Side-chain replacements in a nanobody against an SMI1/KNR4 family protein

The target was an SMI1/KNR4 family protein from Flavobacteriaceae, possibly a single domain of it.

Target sequence: MPFPLDMQYIDEAEQELGTRFPASFRNRMAHENGGEVATDDDEWILFPFFDRTDKKRISRTCNHIVLETQKAREWQGFPVEAVAIASNGLGDMLVLLPAEGDNTIWAQQFICGAMKVVKPK

Starting nanobody, numbered sequentially like the target: QVQLQESGGGLVQAGGSLRLSCAASGITISSANMAWYRQTPGKQRERIAIIYTDGDTDYVDSVKGRFTISRDDAKNTMYLQMNSLIPEDTAVYYCNLLDLTDETVEEFWGRGTQVTVSS

The predicted pose of the binder on its target:
Amino acid sequence: MPFPLDMQYIDEAEQELGTRFPASFRNRMAHENGGEVATDDDEWILFPFFDRTDKKRISRTCNHIVLETQKAREWQGFPVEAVAIASNGLGDMLVLLPAEGDNTIWAQQFICGAMKVVKPK
Amino acid sequence: QVQLQESGGGLVQAGGSLRLSCAASGITISSANMAWYRQTPGKQRERIAIIYTDGDTDYVDSVKGRFTISRDDAKNTMYLQMNSLIPEDTAVYYCNLLDLTDETVEEFWGRGTQVTVSS
């Protein structure tokens, strides 16, 4: 089971990414940093925020949203400004896109506005 | 200079077994998370197994019960024992190391080794 998360680590990720997450996503991740979510036709494992509270949390959250987003942004065709938030274990990613520039009006619901990205050949 | 060297890949018939090794140099694995990824053409690298700094392991469902990740800190080497191989396991397998020293994350990759499972 993922641990609860201090909001300071979400704030740090937002600063590093230059964006804001929807309030529903922030609250969900503060309660449970990671875990499973479902979309219509798929199940996803959320990347955690990097939690440096202790050595165990560091080890368990090191594959975090910021790192995975940086890796995904190196892929050809990955949407500009997209943030990778989950994987489905088949190599696909779930991403959030900021609406209309730096506004984070992605949705009032946790995962609304997320999209699936398949790595191009 | 950090280097990760995979070995043990090759061609094997379905139902067979292989053992992959990843020898690290220039870095000590005992304070790192280590993982095996695999990649098929047109897809992202998929993490299939991880061994944490405390020795706990985790696997994706498609390999649970068939693959076992392990590490030998004295030899500075990680392993993946792959049993009951199926053609869908055909991929390039990559060693991954996340160095967690000083509360930052630095990631290193091996060059990959091909595993081909024939029916």

All structures and binding effects described here were predicted by computation, and none was measured.

Trial 1 made the replacement Y52S in the binder's CDR2, and the calculation strongly disfavored it. Y52 had packed against target S59 and R60, whereas the serine variant had no reliable pose. A small hydroxyl side chain probably could not cover the surface that the ring had. The starting design remained the reference.

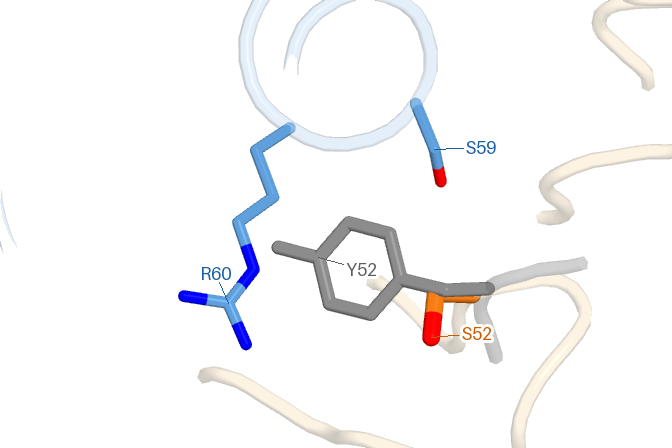
Y52S beside target S59 and R60, with the old side chain in gray, the new one in orange and target residues in blue. These views use one predicted model apiece and draw its polar contacts as dashes; some don't hold up in repeat predictions, and the text doesn't count them.

Trial 2 combined Y52L and D54G with L100I in CDR3. The set was computed to be highly unfavorable and was dropped. In the reference, binder Y52 lay against target S59 and R60, D54 formed a salt bridge with R60, and L100 contacted I58, S59 and C62. The variant could not be placed with confidence. Losing both a ring and a charge beside R60 was a plausible cause.

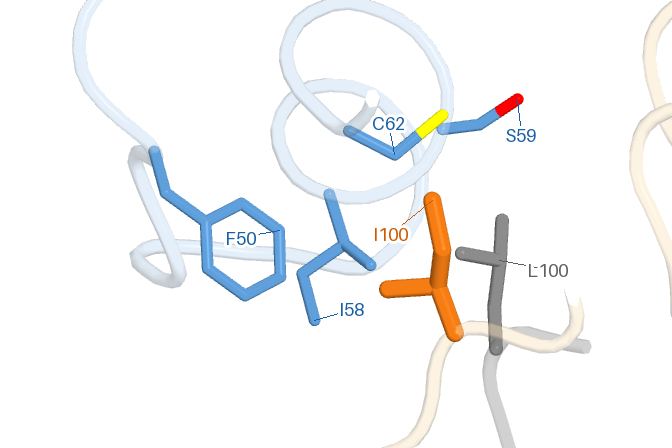
L100I laid onto the earlier design's pose, with target F50, I58, S59 and C62.

Trial 3 introduced S31D in CDR1 with T53Y and D56E in CDR2, and the calculation favored them. Binder position 53 exchanged a hydrogen bond to target S59 for packing against K55, K56 and S59. E56 kept the salt bridge to target R60, D31 came to graze K55, and framework Q44 lost contact with target K119. A ring lying along lysine side chains, with an acid nearby, may have suited this basic helix, although no replacement was tested alone. This became the reference.

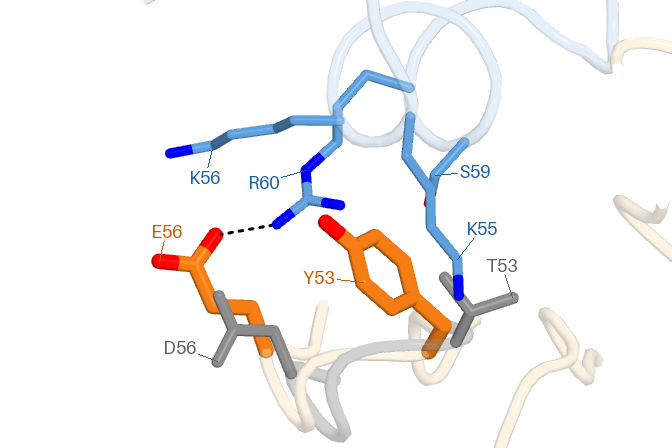
T53Y and D56E with target K55, K56, S59 and R60.

In trial 4, D31T, Y52G and Y53L were strongly disfavored. T31 made no lasting contact, and G52 and L53 only brushed target S59. Removing both rings gave up the packing on target K55, K56 and R60, which probably explained much of the loss.

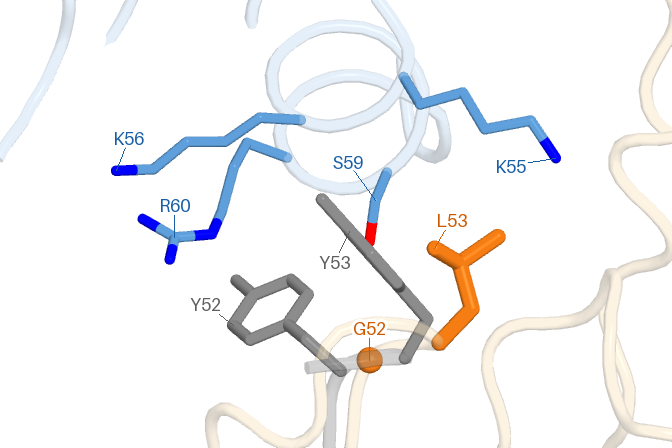
Y53L and Y52G with target K55, K56, S59 and R60.

Trial 5 changed CDR3 with L98H, D102G and E103P, a combination computed to be favorable. H98 rested on target C62 as the leucine had, and position 102 stayed out of contact. Position 103 gave up packing on target I58 for a glancing touch on target R52. These contacts did not explain the gain. All three replacements were carried forward.

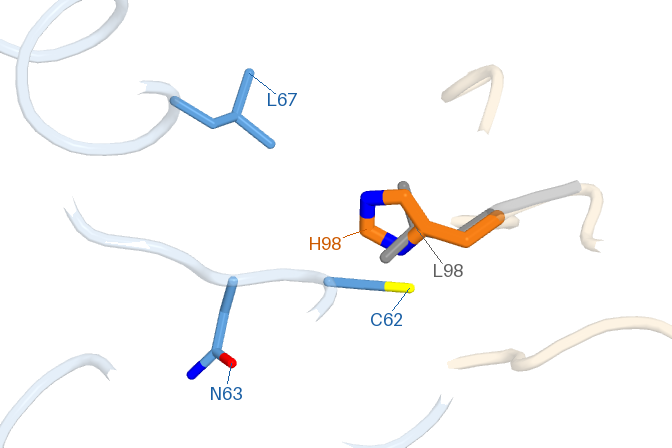
L98H with target C62, N63 and L67.

T28S, in trial 6, made essentially no difference to the calculation. Neither side chain at this CDR1 position had steady contact with the target, and the reference kept threonine.

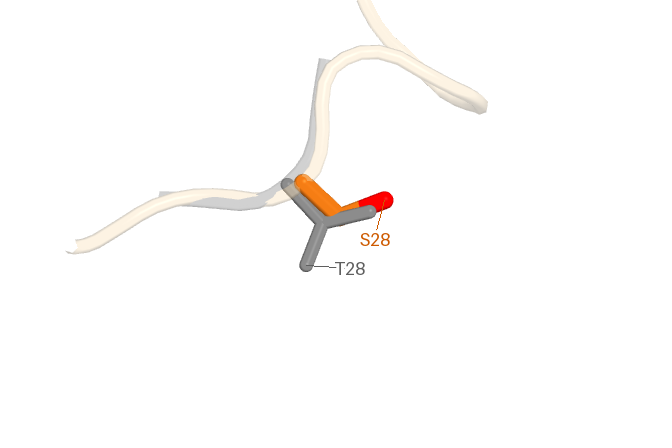
T28S, with no target residue near enough to draw.

Trial 7 tested E106P in CDR3, which was favored and entered the reference. Neither residue engaged the target, and neighboring V105 lost its packing on target F50. Proline restricts the backbone and may have steadied the loop, but the contacts themselves offered no explanation.

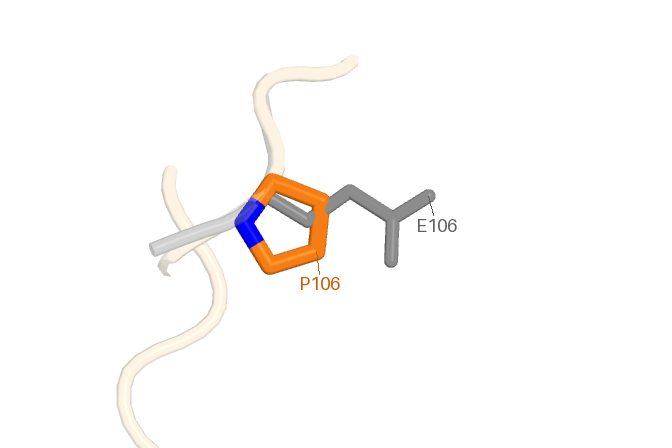
E106P, with no target residue within drawing range.

Trial 8 made N33H in CDR1, computed to be very unfavorable. The asparagine had packed on target S59 and hydrogen-bonded to both its backbone and its side chain. Histidine kept only the backbone bond and packed on target C62, while binder V105 gained contact with I58. The new contacts apparently did not make up for the close fit of a small amide to S59, so N33 stayed.

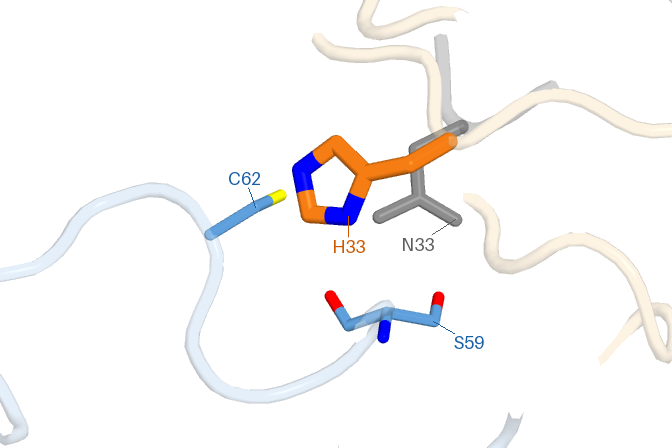
N33H with target S59 and C62.

The calculation was indifferent to Y52F in trial 9. Phenylalanine packed on target S59 and R60 just as tyrosine did. Set beside Y52S, this suggested that the ring mattered and its hydroxyl was dispensable. The reference was unchanged.

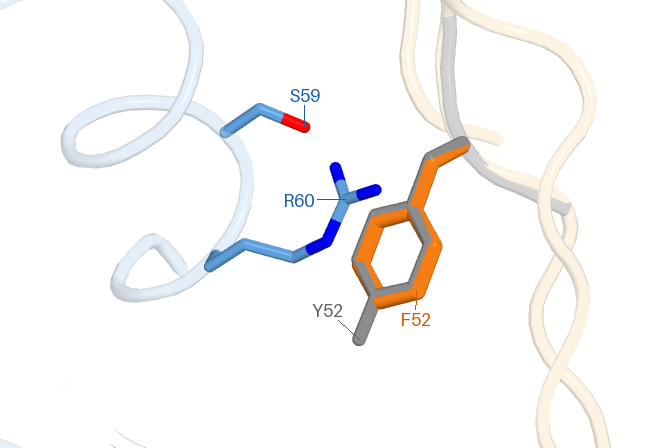
Y52F with target S59 and R60.

Trial 10 brought together Y52T, Y53N and H98M, which were disfavored and discarded. T52 still packed on target R60 but no longer on S59. N53 made a hydrogen bond to S59 in place of the broad contact with K55, K56 and S59, while M98 stayed on target C62. Reduced aromatic packing was again a likely cause.

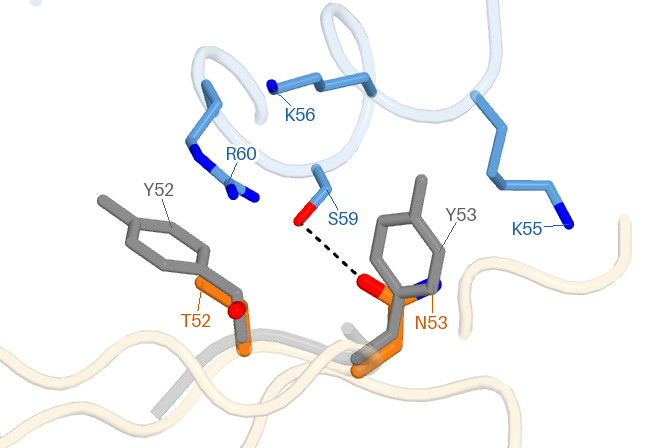
Y53N and Y52T with target K55, K56, S59 and R60.

For trial 11, Y53R, D54K and V105Q were computed to be highly unfavorable. No dependable pose emerged. The first two put positive charges where the reference packed on target K55 and K56 and paired with R60, so repulsion was plausible. The third put a polar group where valine had met target C62, and its share could not be separated.

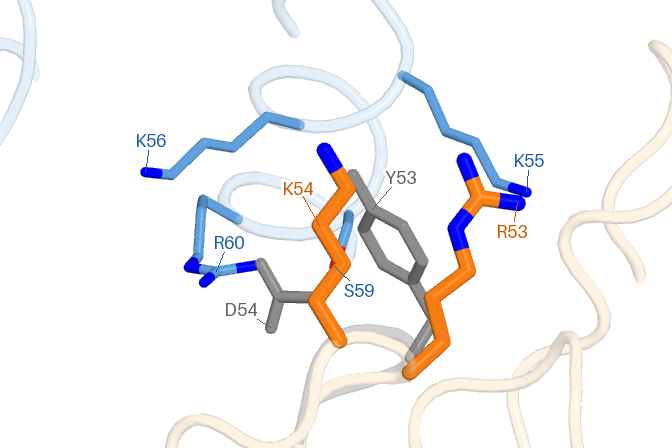
Y53R and D54K laid onto the earlier design's pose, with target K55, K56, S59 and R60.

Trial 12 tried L100K, and the calculation disfavored it. The leucine had packed on target S59, whereas the lysine lay against target K55, bringing like charges together. That repulsion, with the lost S59 contact, seemed to outweigh the return of binder V105 to target F50. Leucine was retained.

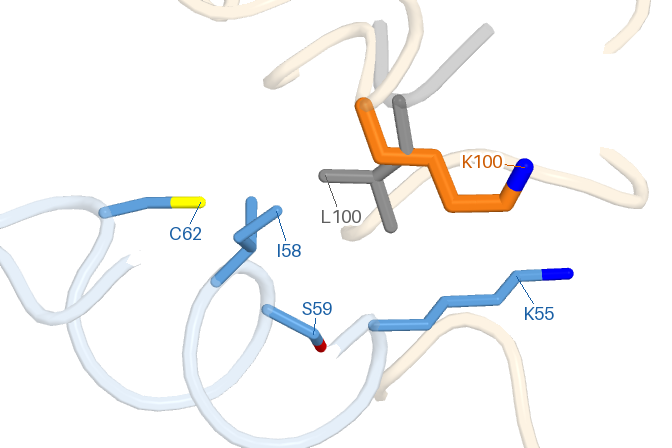
L100K with target K55, I58, S59 and C62.

In trial 13, G55D and D58E in CDR2 with T101S in CDR3 were computed to be about neutral. Binder positions 55 and 101 remained out of contact, and E58 merely grazed target M1. The added acid found no partner, and none of the three was kept.

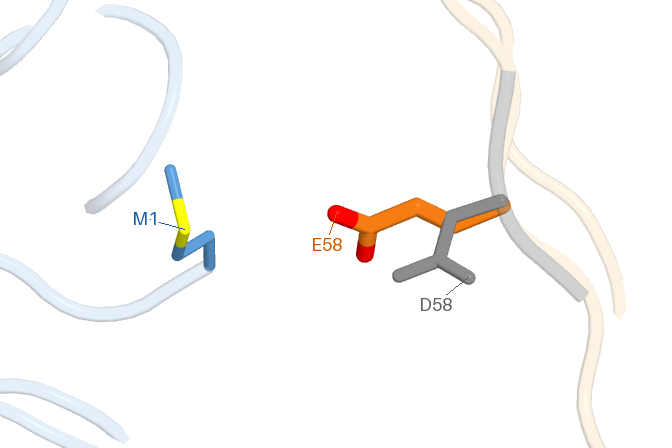
D58E with target M1.

Trial 14 combined N33F, Y53D and E107Y, which the calculation strongly disfavored. The binder shifted to a different pose. F33 packed on target K55, I58 and S59 without the hydrogen bonds of asparagine, and D53 had no steady contact. In CDR3, Y107 traded the salt bridge with target K71 for packing on C62, N63 and L67 and hydrogen bonds to E68 and K71. These many new contacts apparently could not replace the original anchors.

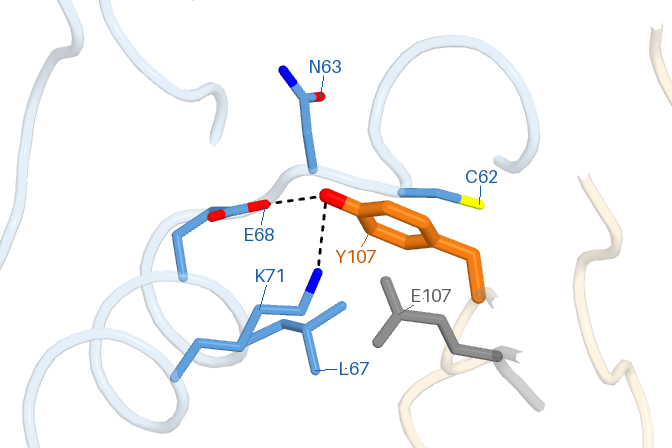
E107Y with target C62, N63, L67, E68 and K71.

Trial 15 joined Y53F to G55D and T101S, with no appreciable computed change. F53 preserved the packing on target K55, K56 and S59, and the other two stayed off the interface. Here too the ring seemed sufficient without its hydroxyl. The reference stood.

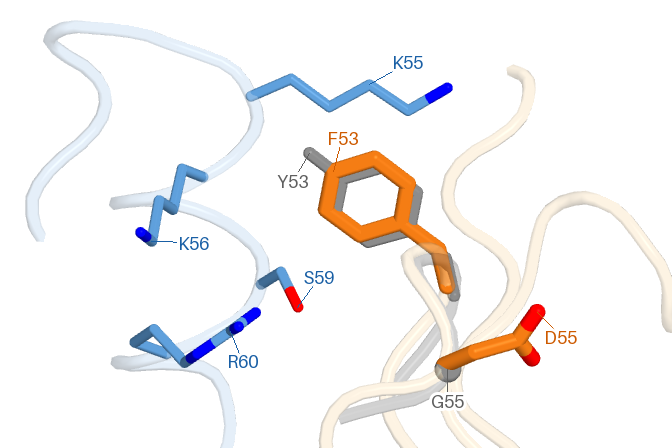
Y53F and G55D with target K55, K56, S59 and R60.

D54E, in trial 16, was neither favored nor disfavored. The longer acid maintained the salt bridge to target R60, although binder Y53 lost contact with K56. Either acid appeared to serve, and aspartate was kept.

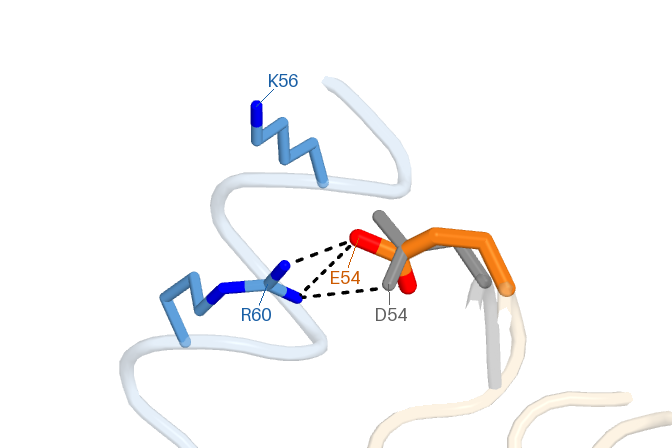
D54E with target K56 and R60.

The best design was the one from trial 7, carrying S31D, T53Y, D56E, L98H, D102G, E103P and E106P. The calculation favored it over the start by a wide margin and modelled its interface with confidence.

Final sequence: QVQLQESGGGLVQAGGSLRLSCAASGITISDANMAWYRQTPGKQRERIAIIYYDGETDYVDSVKGRFTISRDDAKNTMYLQMNSLIPEDTAVYYCNLHDLTGPTVPEFWGRGTQVTVSS

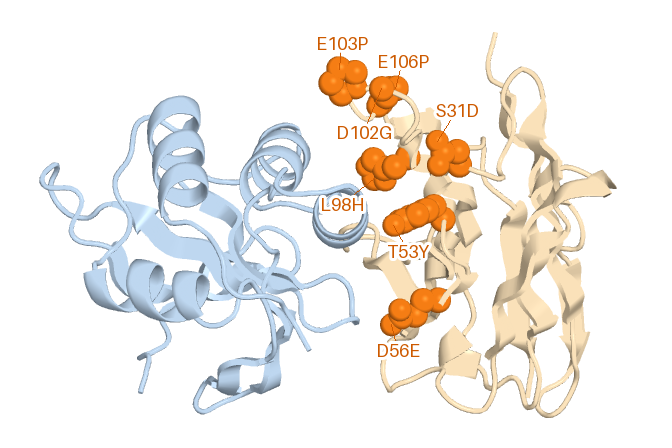
The final complex, with the target in pale blue, the binder in pale orange and side chains that differ from the start as orange spheres.

Against this target, the predictions favored a binder fitted to the basic helix bearing K55, K56, S59 and R60. That meant aromatic rings at binder positions 52 and 53, either tyrosine or phenylalanine, and asparagine at 33 to hydrogen-bond with target S59. Acids at binder 54 and 56 paired with target R60, and in the final model D31 paired with K55 and E107 with K71. Uncharged packing came from binder L100 on target S59 and from H98 and V105 on C62. Proline was favored at binder 106, for reasons the contacts left open. Framework K43, Q44 and E46, never varied, met a second target patch comprising W75, S87 and G89 through M93. The predictions argued against losing the ring at binder 52 and probably at 53, enlarging N33, or placing positive charge near the target's basic helix.